# Nanobody designs against a bacterial OmpR/PhoB-type domain-containing protein

Target sequence: MSMKDMDYQLHGFMIGKEIHFDIDNGRIYRLPASGTERSFIFGSIFFNGTMLQLFIYLLLHARHKKVTKDELLKNVWEENNLIPSTQRLWQVLNNLNKKLHLLGLPGDFILNMKGSGYIINYVDVTPIYYRISDLSLTSGREKE

Starting nanobody, numbered sequentially along the chain: EVQLVESGGGLVQAGGSLRLSCVASGITLSGNILAWYRQPPGNERDWVATILDDYTYYADSVKGRFTVSRDNAKNTLYLQMNSLEPEDTATYYCWDQSNDIWGQGTLVTVSS

The two are predicted to dock like this:
């Protein structure tokens, strides 16, 4: 879901109340809880390359509609000048699911609807945006 | 104006059966990703089943015992629950994931 021409940039996602996916740094982590419980299961888990792009695509496009295998191969592999392969998609998804499990997310967070596609099978996923004018004032990000 | 209303919950003995209904008004369910979730007392919501068109998907804990279905003419989503166990005790919610709309829930209590 994109903002209108208000010059917003997607920064990441909150997953539930406690997990932050930081796209700029390619990392996901559980936020620390204050006081009475240990919220750190692990430190930051890093995504790279194709896994990062796959996860971004699923979080953007598969929360309210299915995303097909062919759509993933096109948008994550072909559009990035990579050779698409069903076997490679399954390997990357399997490894992505393992990382999500380490954070305590359920094994069906990304649901494989065999014969139909994939959905994010989790109710509490919220995109995080920064207004680009605020970024210019505080951090000076490159356009590219 | 747009709403989903669940019904069919109640008290049932272990081994028994119930059929839950979720009737939509103000929206059409046909073509949408539809799901059942349940929230056991004191716990988080757990996925139960999803239907899209004629394809159905189930959590491992209910596979073989529960069946999700849809009647487009009645704009109604169903959950047939067989061989109920005390662990199935929960408030059951229907969810139109395509429109992100929830019902208010129906309580199912399974006694041993």
């Amino acid at each position: 879901m994109s903002m209108k021409d208000m010059d917003y940039q997607l920064h990441g996602f909150m997953i539930g109340k406690e997990i932050h996916f930081d796209i700029d740094n390619g990392r996901i982590y559980r936020l620390p809880a204050s006081g009475t419980e240990r919220s750190f299961i692990f430190g930051s888990i890093f995504f790279n390359g194709t896994m990062l792009q796959l996860f971004i695509y699923l979080l953007l496009h598969a929360r309210h509609k299915k995303v097909t295998k062919d759509e993933l191969l096109k948008n994550v592999w072909e559009e990035n000048n990579l050779i698409p392969s069903t076997q490679r998609l399954w390997q990357v998804l399997n490894n992505l699911n393992k990382k999500l499990h380490l954070l305590g997310l359920p094994g069906d967070f990304i649901l494989n609807m065999k014969g139909s596609g994939y959905i994010i099978n989790y109710v509490d996923v919220t995109p995080i945006y920064y207004r680009i004018s605020d970024l210019s004032l505080t951090s000076g990000r490159e356009k590219e | 104006e747009v709403q989903l209303v669940e019904s069919g919950g109640g008290l049932v003995q272990a081994g028994g059966s119930l059929r839950l209904s979720c009737v939509a008004s103000g929206i059409t369910l046909s073509g949408n990703i539809l799901a059942w979730y349940r929230q056991p007392p004191g716990n988080e919501r757990d996925w139960v089943a999803t239907i899209l068109d004629d394809y159905t998907y189930y959590a491992d804990s209910v596979k073989g015992r529960f069946t999700v279905s849809r009647d487009n003419a009645k704009n109604t989503l169903y959950l047939q629950m067989n061989s109920l166990e005390p662990e199935d005790t929960a408030t059951y919610y229907c969810w139109d994931q395509s429109n992100d709309i929830w019902g208010q829930g129906t309580l199912v209590t399974v006694s041993s």

Every structure and effect on binding here is a prediction model's presumably reasonable guess, and none was measured.

## 1. T50I/L52H

T50I/L52H underperformed the starting baseline in silico by a wide margin. In the binder's CDR2, Leu52 had packed against target Lys66 and Met113, while Thr50 only grazed Met113. The variant could not be placed reliably. A polar histidine may have suited those long side chains poorly, but neither change was tested alone.

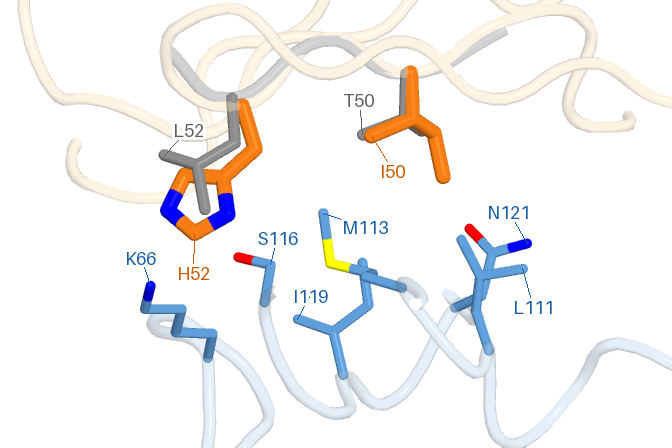
T50I/L52H laid onto the earlier pose near target Lys66, Met113 and Asn121, with old side chains gray, new ones orange and target residues blue. In every panel, a dashed line is a polar contact in that particular model; some don't hold up in repeat predictions, and the text doesn't count them.

## 2. W95F

W95F outperformed the baseline in silico and was carried forward. Trp95 in the binder's CDR3 had rested against target Val123, and Phe95 did the same. The contacts therefore did not explain the gain, though the smaller ring may have fitted this hydrophobic spot more easily.

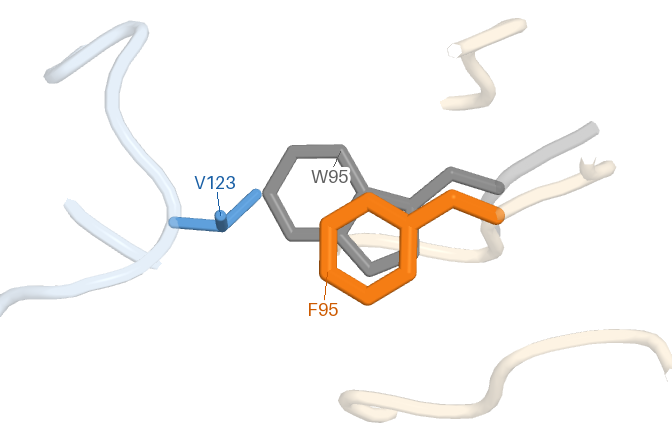
W95F beside target Val123.

## 3. Y57R/F95P

With Y57R/F95P, the design heavily underperformed in silico. Binder Tyr57 in CDR2 had covered target Leu111 and Met113 and hydrogen-bonded to the Lys114 backbone, while binder Phe95 met Val123. No dependable pose emerged. Arginine put a charge near hydrophobic residues and proline could have distorted the binder's backbone, so either might have been responsible.

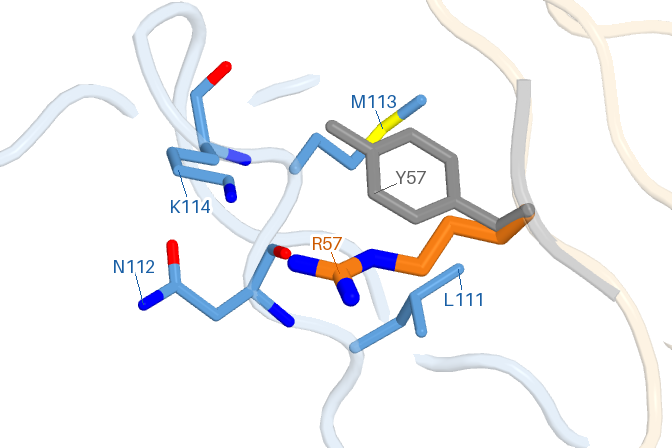
Y57R laid onto the earlier pose near target Leu111, Met113 and Lys114.

## 4. I33V

I33V greatly underperformed the baseline in silico. Ile33 in the binder's CDR1 had packed against target Lys65 and Ile119, and with valine the model found no convincing complex. Valine is just one carbon smaller, which suggested that this contact needed the full reach of isoleucine.

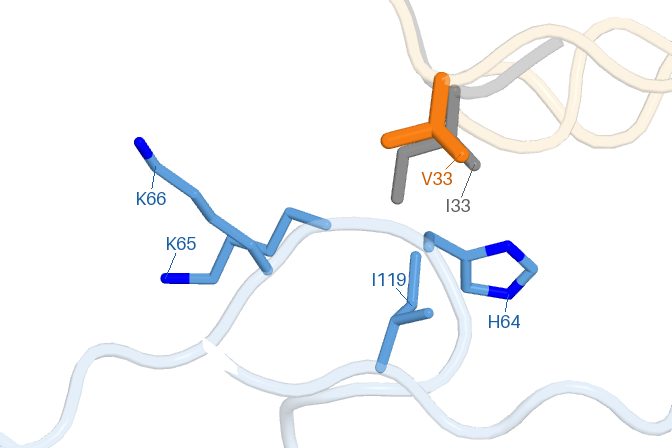
I33V near target Lys65 and Ile119.

## 5. S98Q

In silico, S98Q underperformed by a large margin. Ser98 in the binder's CDR3 had formed a hydrogen bond to the backbone of target His64, whereas the variant's placement was uncertain. Glutamine can also donate a hydrogen bond, but it may have been too long for a site so close to the target's main chain.

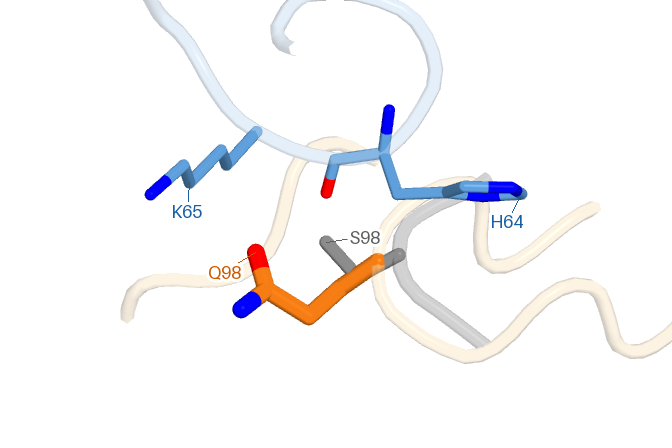
S98Q near target His64 and Lys65.

## 6. I33S

The I33S design underperformed severely in silico. It yielded no trustworthy pose to compare with binder Ile33's packing on target Lys65 and Ile119. Serine is short and polar, and together with the valine result it pointed to a need for enough hydrocarbon to reach those residues.

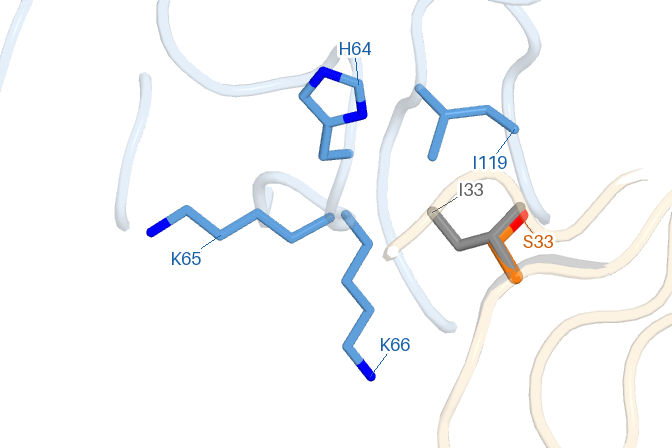
I33S laid onto the earlier pose near target Lys65 and Ile119.

## 7. Y55S/Q97Y

Y55S/Q97Y outperformed in silico, and both changes joined W95F in the baseline. In the binder's CDR3, Gln97 had hydrogen-bonded to the backbones of target Arg63 and Ile120. Tyr97 instead packed against target Asn121 and Val123 and hydrogen-bonded to Asn121 and the Tyr122 backbone, while keeping its own backbone bond to His64.

In CDR2, binder Tyr55 had touched target Ser116, whereas Ser55 had no consistent partner. Binder Thr50 gained packing on target Leu111 and a hydrogen bond to Asn121, and binder Ser98 lost its bond to His64. A ring offering both packing and a polar tip plausibly helped at position 97, but the two changes could not be credited separately.

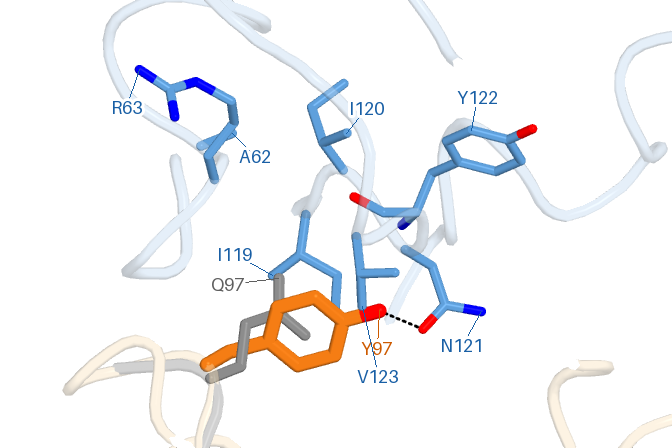
Q97Y among target Arg63, Ile120, Asn121, Tyr122 and Val123.

## 8. D100K

D100K sharply underperformed the new baseline in silico. Asp100 in the binder's CDR3 had lain against target His64, and the lysine variant could not be positioned with confidence. His64 sits between target Arg63 and Lys65, so a longer, positive side chain may have been repelled by this basic loop.

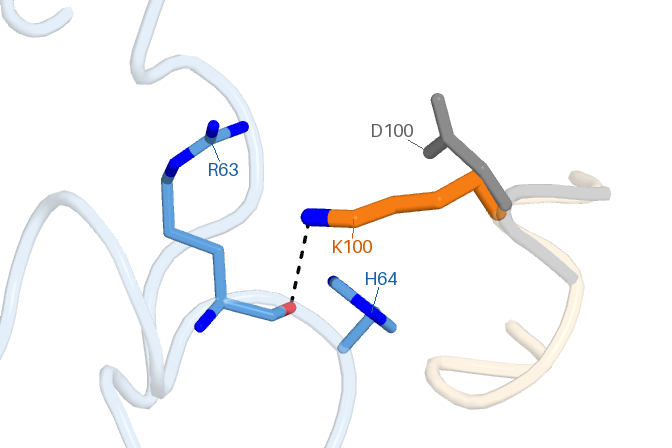
D100K near target Arg63 and His64.

## 9. T28S

T28S roughly matched the baseline in silico and was not kept. Neither threonine nor serine at this position in the binder's CDR1 made a lasting contact with the target, so the missing methyl group presumably mattered little.

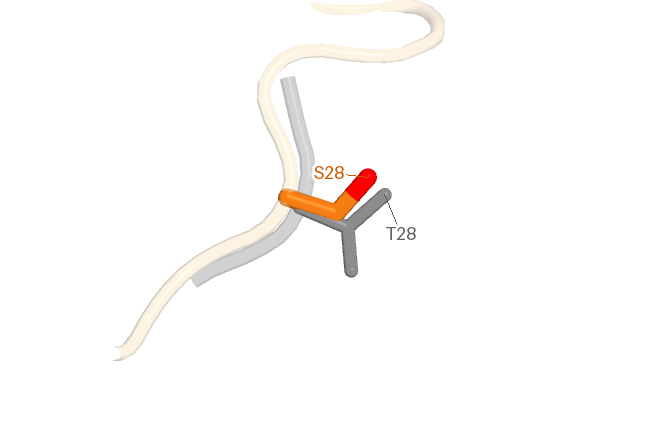
T28S, with no target residue close enough to draw.

## 10. I33V/D100Y

The pair I33V/D100Y underperformed greatly in silico. Binder Ile33 had packed against target Lys65 and Ile119, and binder Asp100 against His64, but the variant gave no reliable complex. I33V alone had been very damaging on an earlier baseline and could have accounted for this result, leaving the tyrosine's effect unknown.

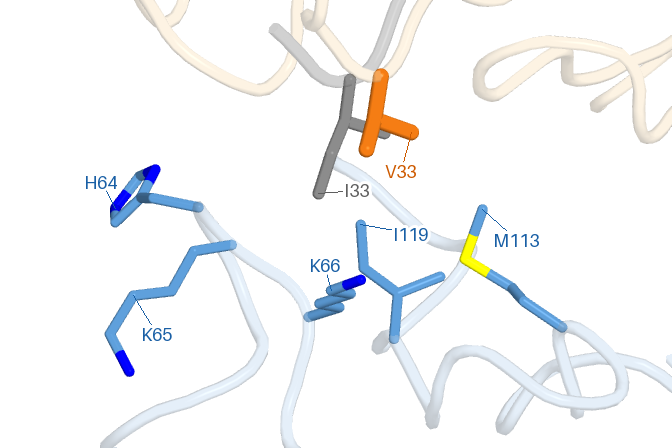
I33V near target His64, Lys65 and Ile119.

## 11. Y57A

Y57A outperformed the baseline in silico by a wide margin and was carried forward. Binder Tyr57 had packed against target Leu111 and Met113 and bonded to the Lys114 backbone, and Ala57 kept only the Leu111 contact.

The surrounding contacts shifted. Binder Thr50 moved its packing from target Leu111 to Met113, and binder Leu52 reached target Ser116. Target Asn121 gained a hydrogen bond from binder Trp47 and lost the one from Tyr97. Removing the ring may have let CDR2 settle more snugly, a benefit that apparently outweighed the tyrosine's own contacts.

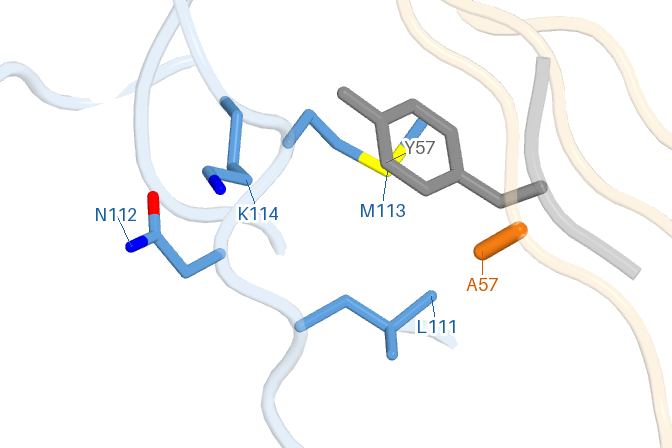
Y57A beside target Leu111, Met113 and Lys114.

## 12. S55Y/D100S

S55Y/D100S underperformed in silico. In this baseline, binder Ser55 touched target Met113 and hydrogen-bonded to the Lys114 backbone. Tyr55 spread across target Asn112, Met113 and Lys114 and bonded to the Asn112 backbone. Binder Ser100 replaced the aspartate's packing on target His64 with a hydrogen bond.

Elsewhere, binder Asp53 lost a salt bridge to target Lys66, and binder Leu52 lost its contact with Ser116. Binder Thr50 returned from target Met113 to Leu111, and Tyr97 regained its bond to target Asn121. This resembled a partial reversal of the Y57A rearrangement, though the pair did not isolate a cause.

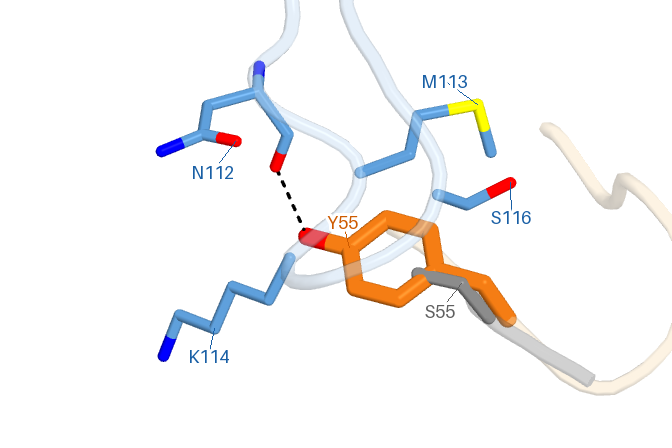
S55Y near target Asn112, Met113 and Lys114.

## 13. D53K

D53K strongly underperformed the baseline in silico. Asp53 in the binder's CDR2 had made a salt bridge with target Lys66 and a hydrogen bond to Ser116. Lys53 made neither and placed a positive charge close to Lys66. Turning attraction into repulsion was the likely reason for the drop.

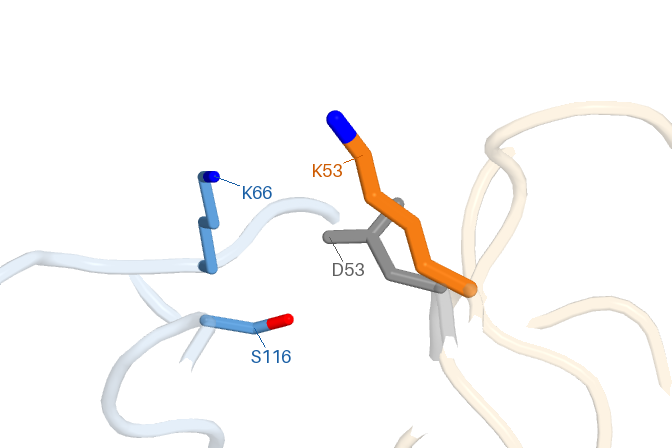
D53K beside target Lys66 and Ser116.

## 14. S55Y

On its own, S55Y underperformed in silico. Binder Tyr55 packed against target Met113, Lys114 and Ser116 but lacked serine's bond to the Lys114 backbone. Binder Thr50, Leu52 and Tyr97 changed contacts as in design 12, and Asp53 again lost its salt bridge. Those shifts thus did not require D100S, and the bulky ring probably displaced CDR2.

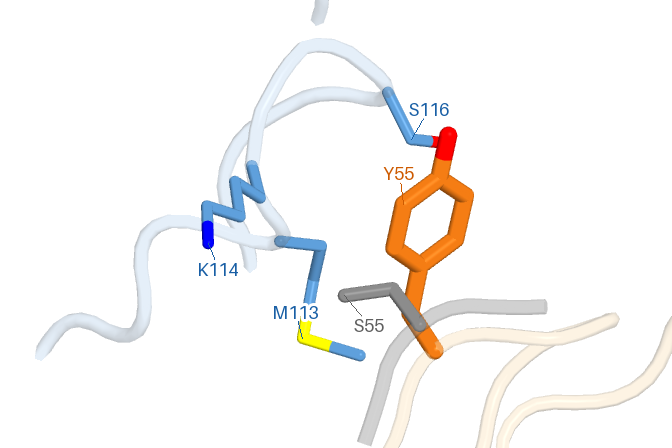
S55Y near target Met113, Lys114 and Ser116.

## 15. L52F

The L52F design underperformed heavily in silico. Binder Phe52 packed against target Lys66, Met113 and Ser116, just as leucine had, but neighbouring Asp53 lost its hydrogen bond to Ser116. The rigid ring may have crowded the site, although the contacts did not readily explain so large a drop.

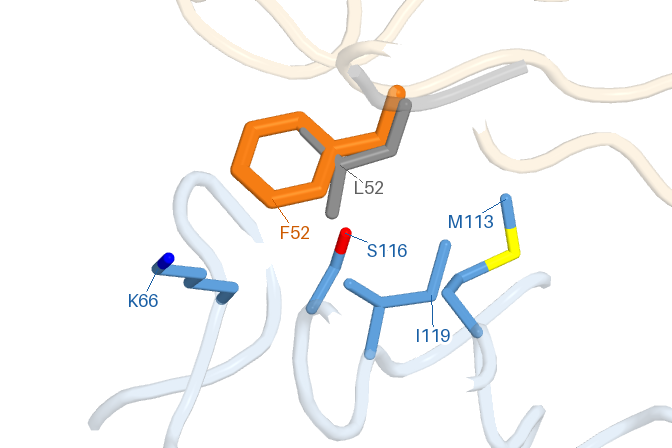
L52F among target Lys66, Met113 and Ser116.

## 16. Y97P

In silico, Y97P underperformed severely. Binder Tyr97 had lain along target Asn121, Tyr122 and Val123, bonding to the Tyr122 backbone and, through its own backbone, to His64. The variant had no credible pose. Proline lacks both the aromatic ring and a backbone amide hydrogen, so it probably removed contacts and may also have reshaped CDR3.

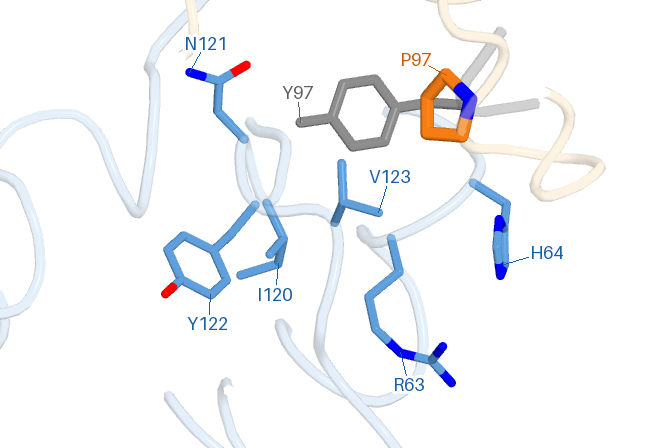
Y97P laid onto the earlier pose near target His64, Asn121, Tyr122 and Val123.

## 17. A57W

A57W underperformed the baseline in silico by a large margin. Binder Ala57 had made a compact contact with target Leu111, and the model could not settle on a complex with tryptophan there. The large indole presumably obstructed the fit that alanine allowed.

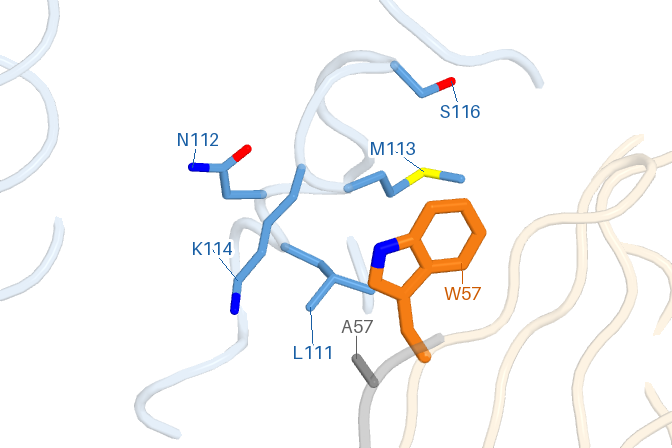
A57W near target Leu111, Met113 and Lys114.

## 18. A57F

With A57F, the design greatly underperformed in silico. Binder Ala57's packing on target Leu111 gave way to an uncertain pose. All three aromatic residues tried here fared far worse than alanine, suggesting limited room. Tyrosine had at least supported a pose, perhaps because its hydrogen bond to the target's Lys114 backbone partly offset its bulk.

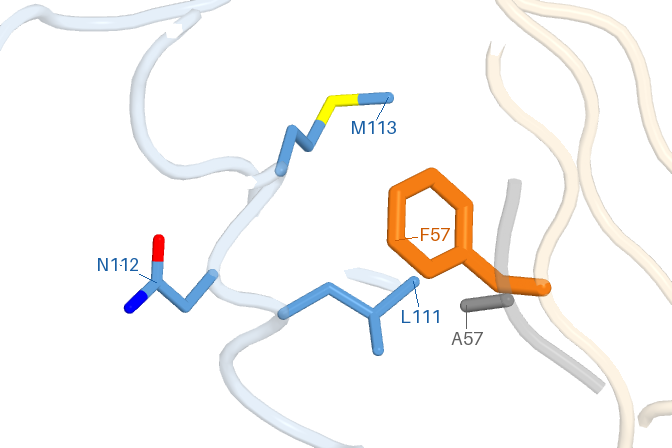
A57F near target Leu111, Asn112 and Met113.

## The resulting design

The best was design 11, carrying Y55S/Y57A/W95F/Q97Y. It far outperformed the starting nanobody in silico, and its interface was predicted with confidence.

Final sequence: EVQLVESGGGLVQAGGSLRLSCVASGITLSGNILAWYRQPPGNERDWVATILDDSTAYADSVKGRFTVSRDNAKNTLYLQMNSLEPEDTATYYCFDYSNDIWGQGTLVTVSS

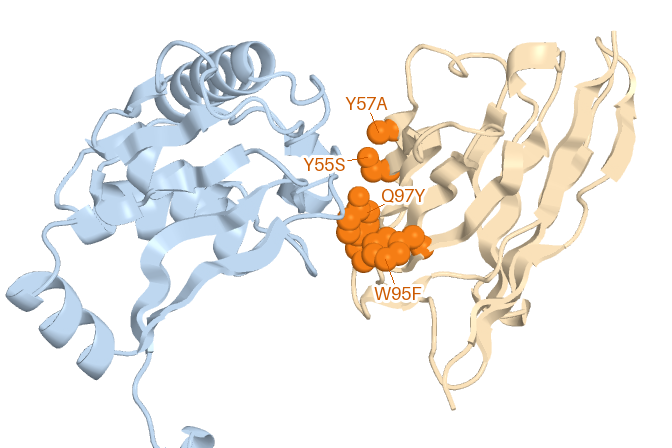
The whole final complex, with the target pale blue, the binder pale orange and the side chains of Y55S/Y57A/W95F/Q97Y as orange spheres.

## What this target wants from a binder

The predictions favored closely sized hydrophobic side chains against the target's strands. Binder Ile33 covered target Ile119, and binder Leu52 covered Met113. The binder's aromatic Tyr37, Phe95, Tyr97 and Trp102 gathered around target Val123, while its framework Trp47 lay against target Asp108, Leu111 and Asn121.

Beside the target's basic loop, they favored acidic binder residues, with Asp53 pairing with Lys66 and Asp100 resting on His64. Hydrogen bonds ran from binder Trp47 and Thr50 to target Asn121, and from binder Ser55, Tyr97 and Ser98 to the target's backbone. Small side chains did best at binder positions 55 and 57, even though larger ones touched more of the target.

For predicted binding, the changes to avoid were shortening Ile33, adding bulk at binder positions 52, 55, 57 or 98, placing a positive charge at 53 or 100, and putting proline at 97.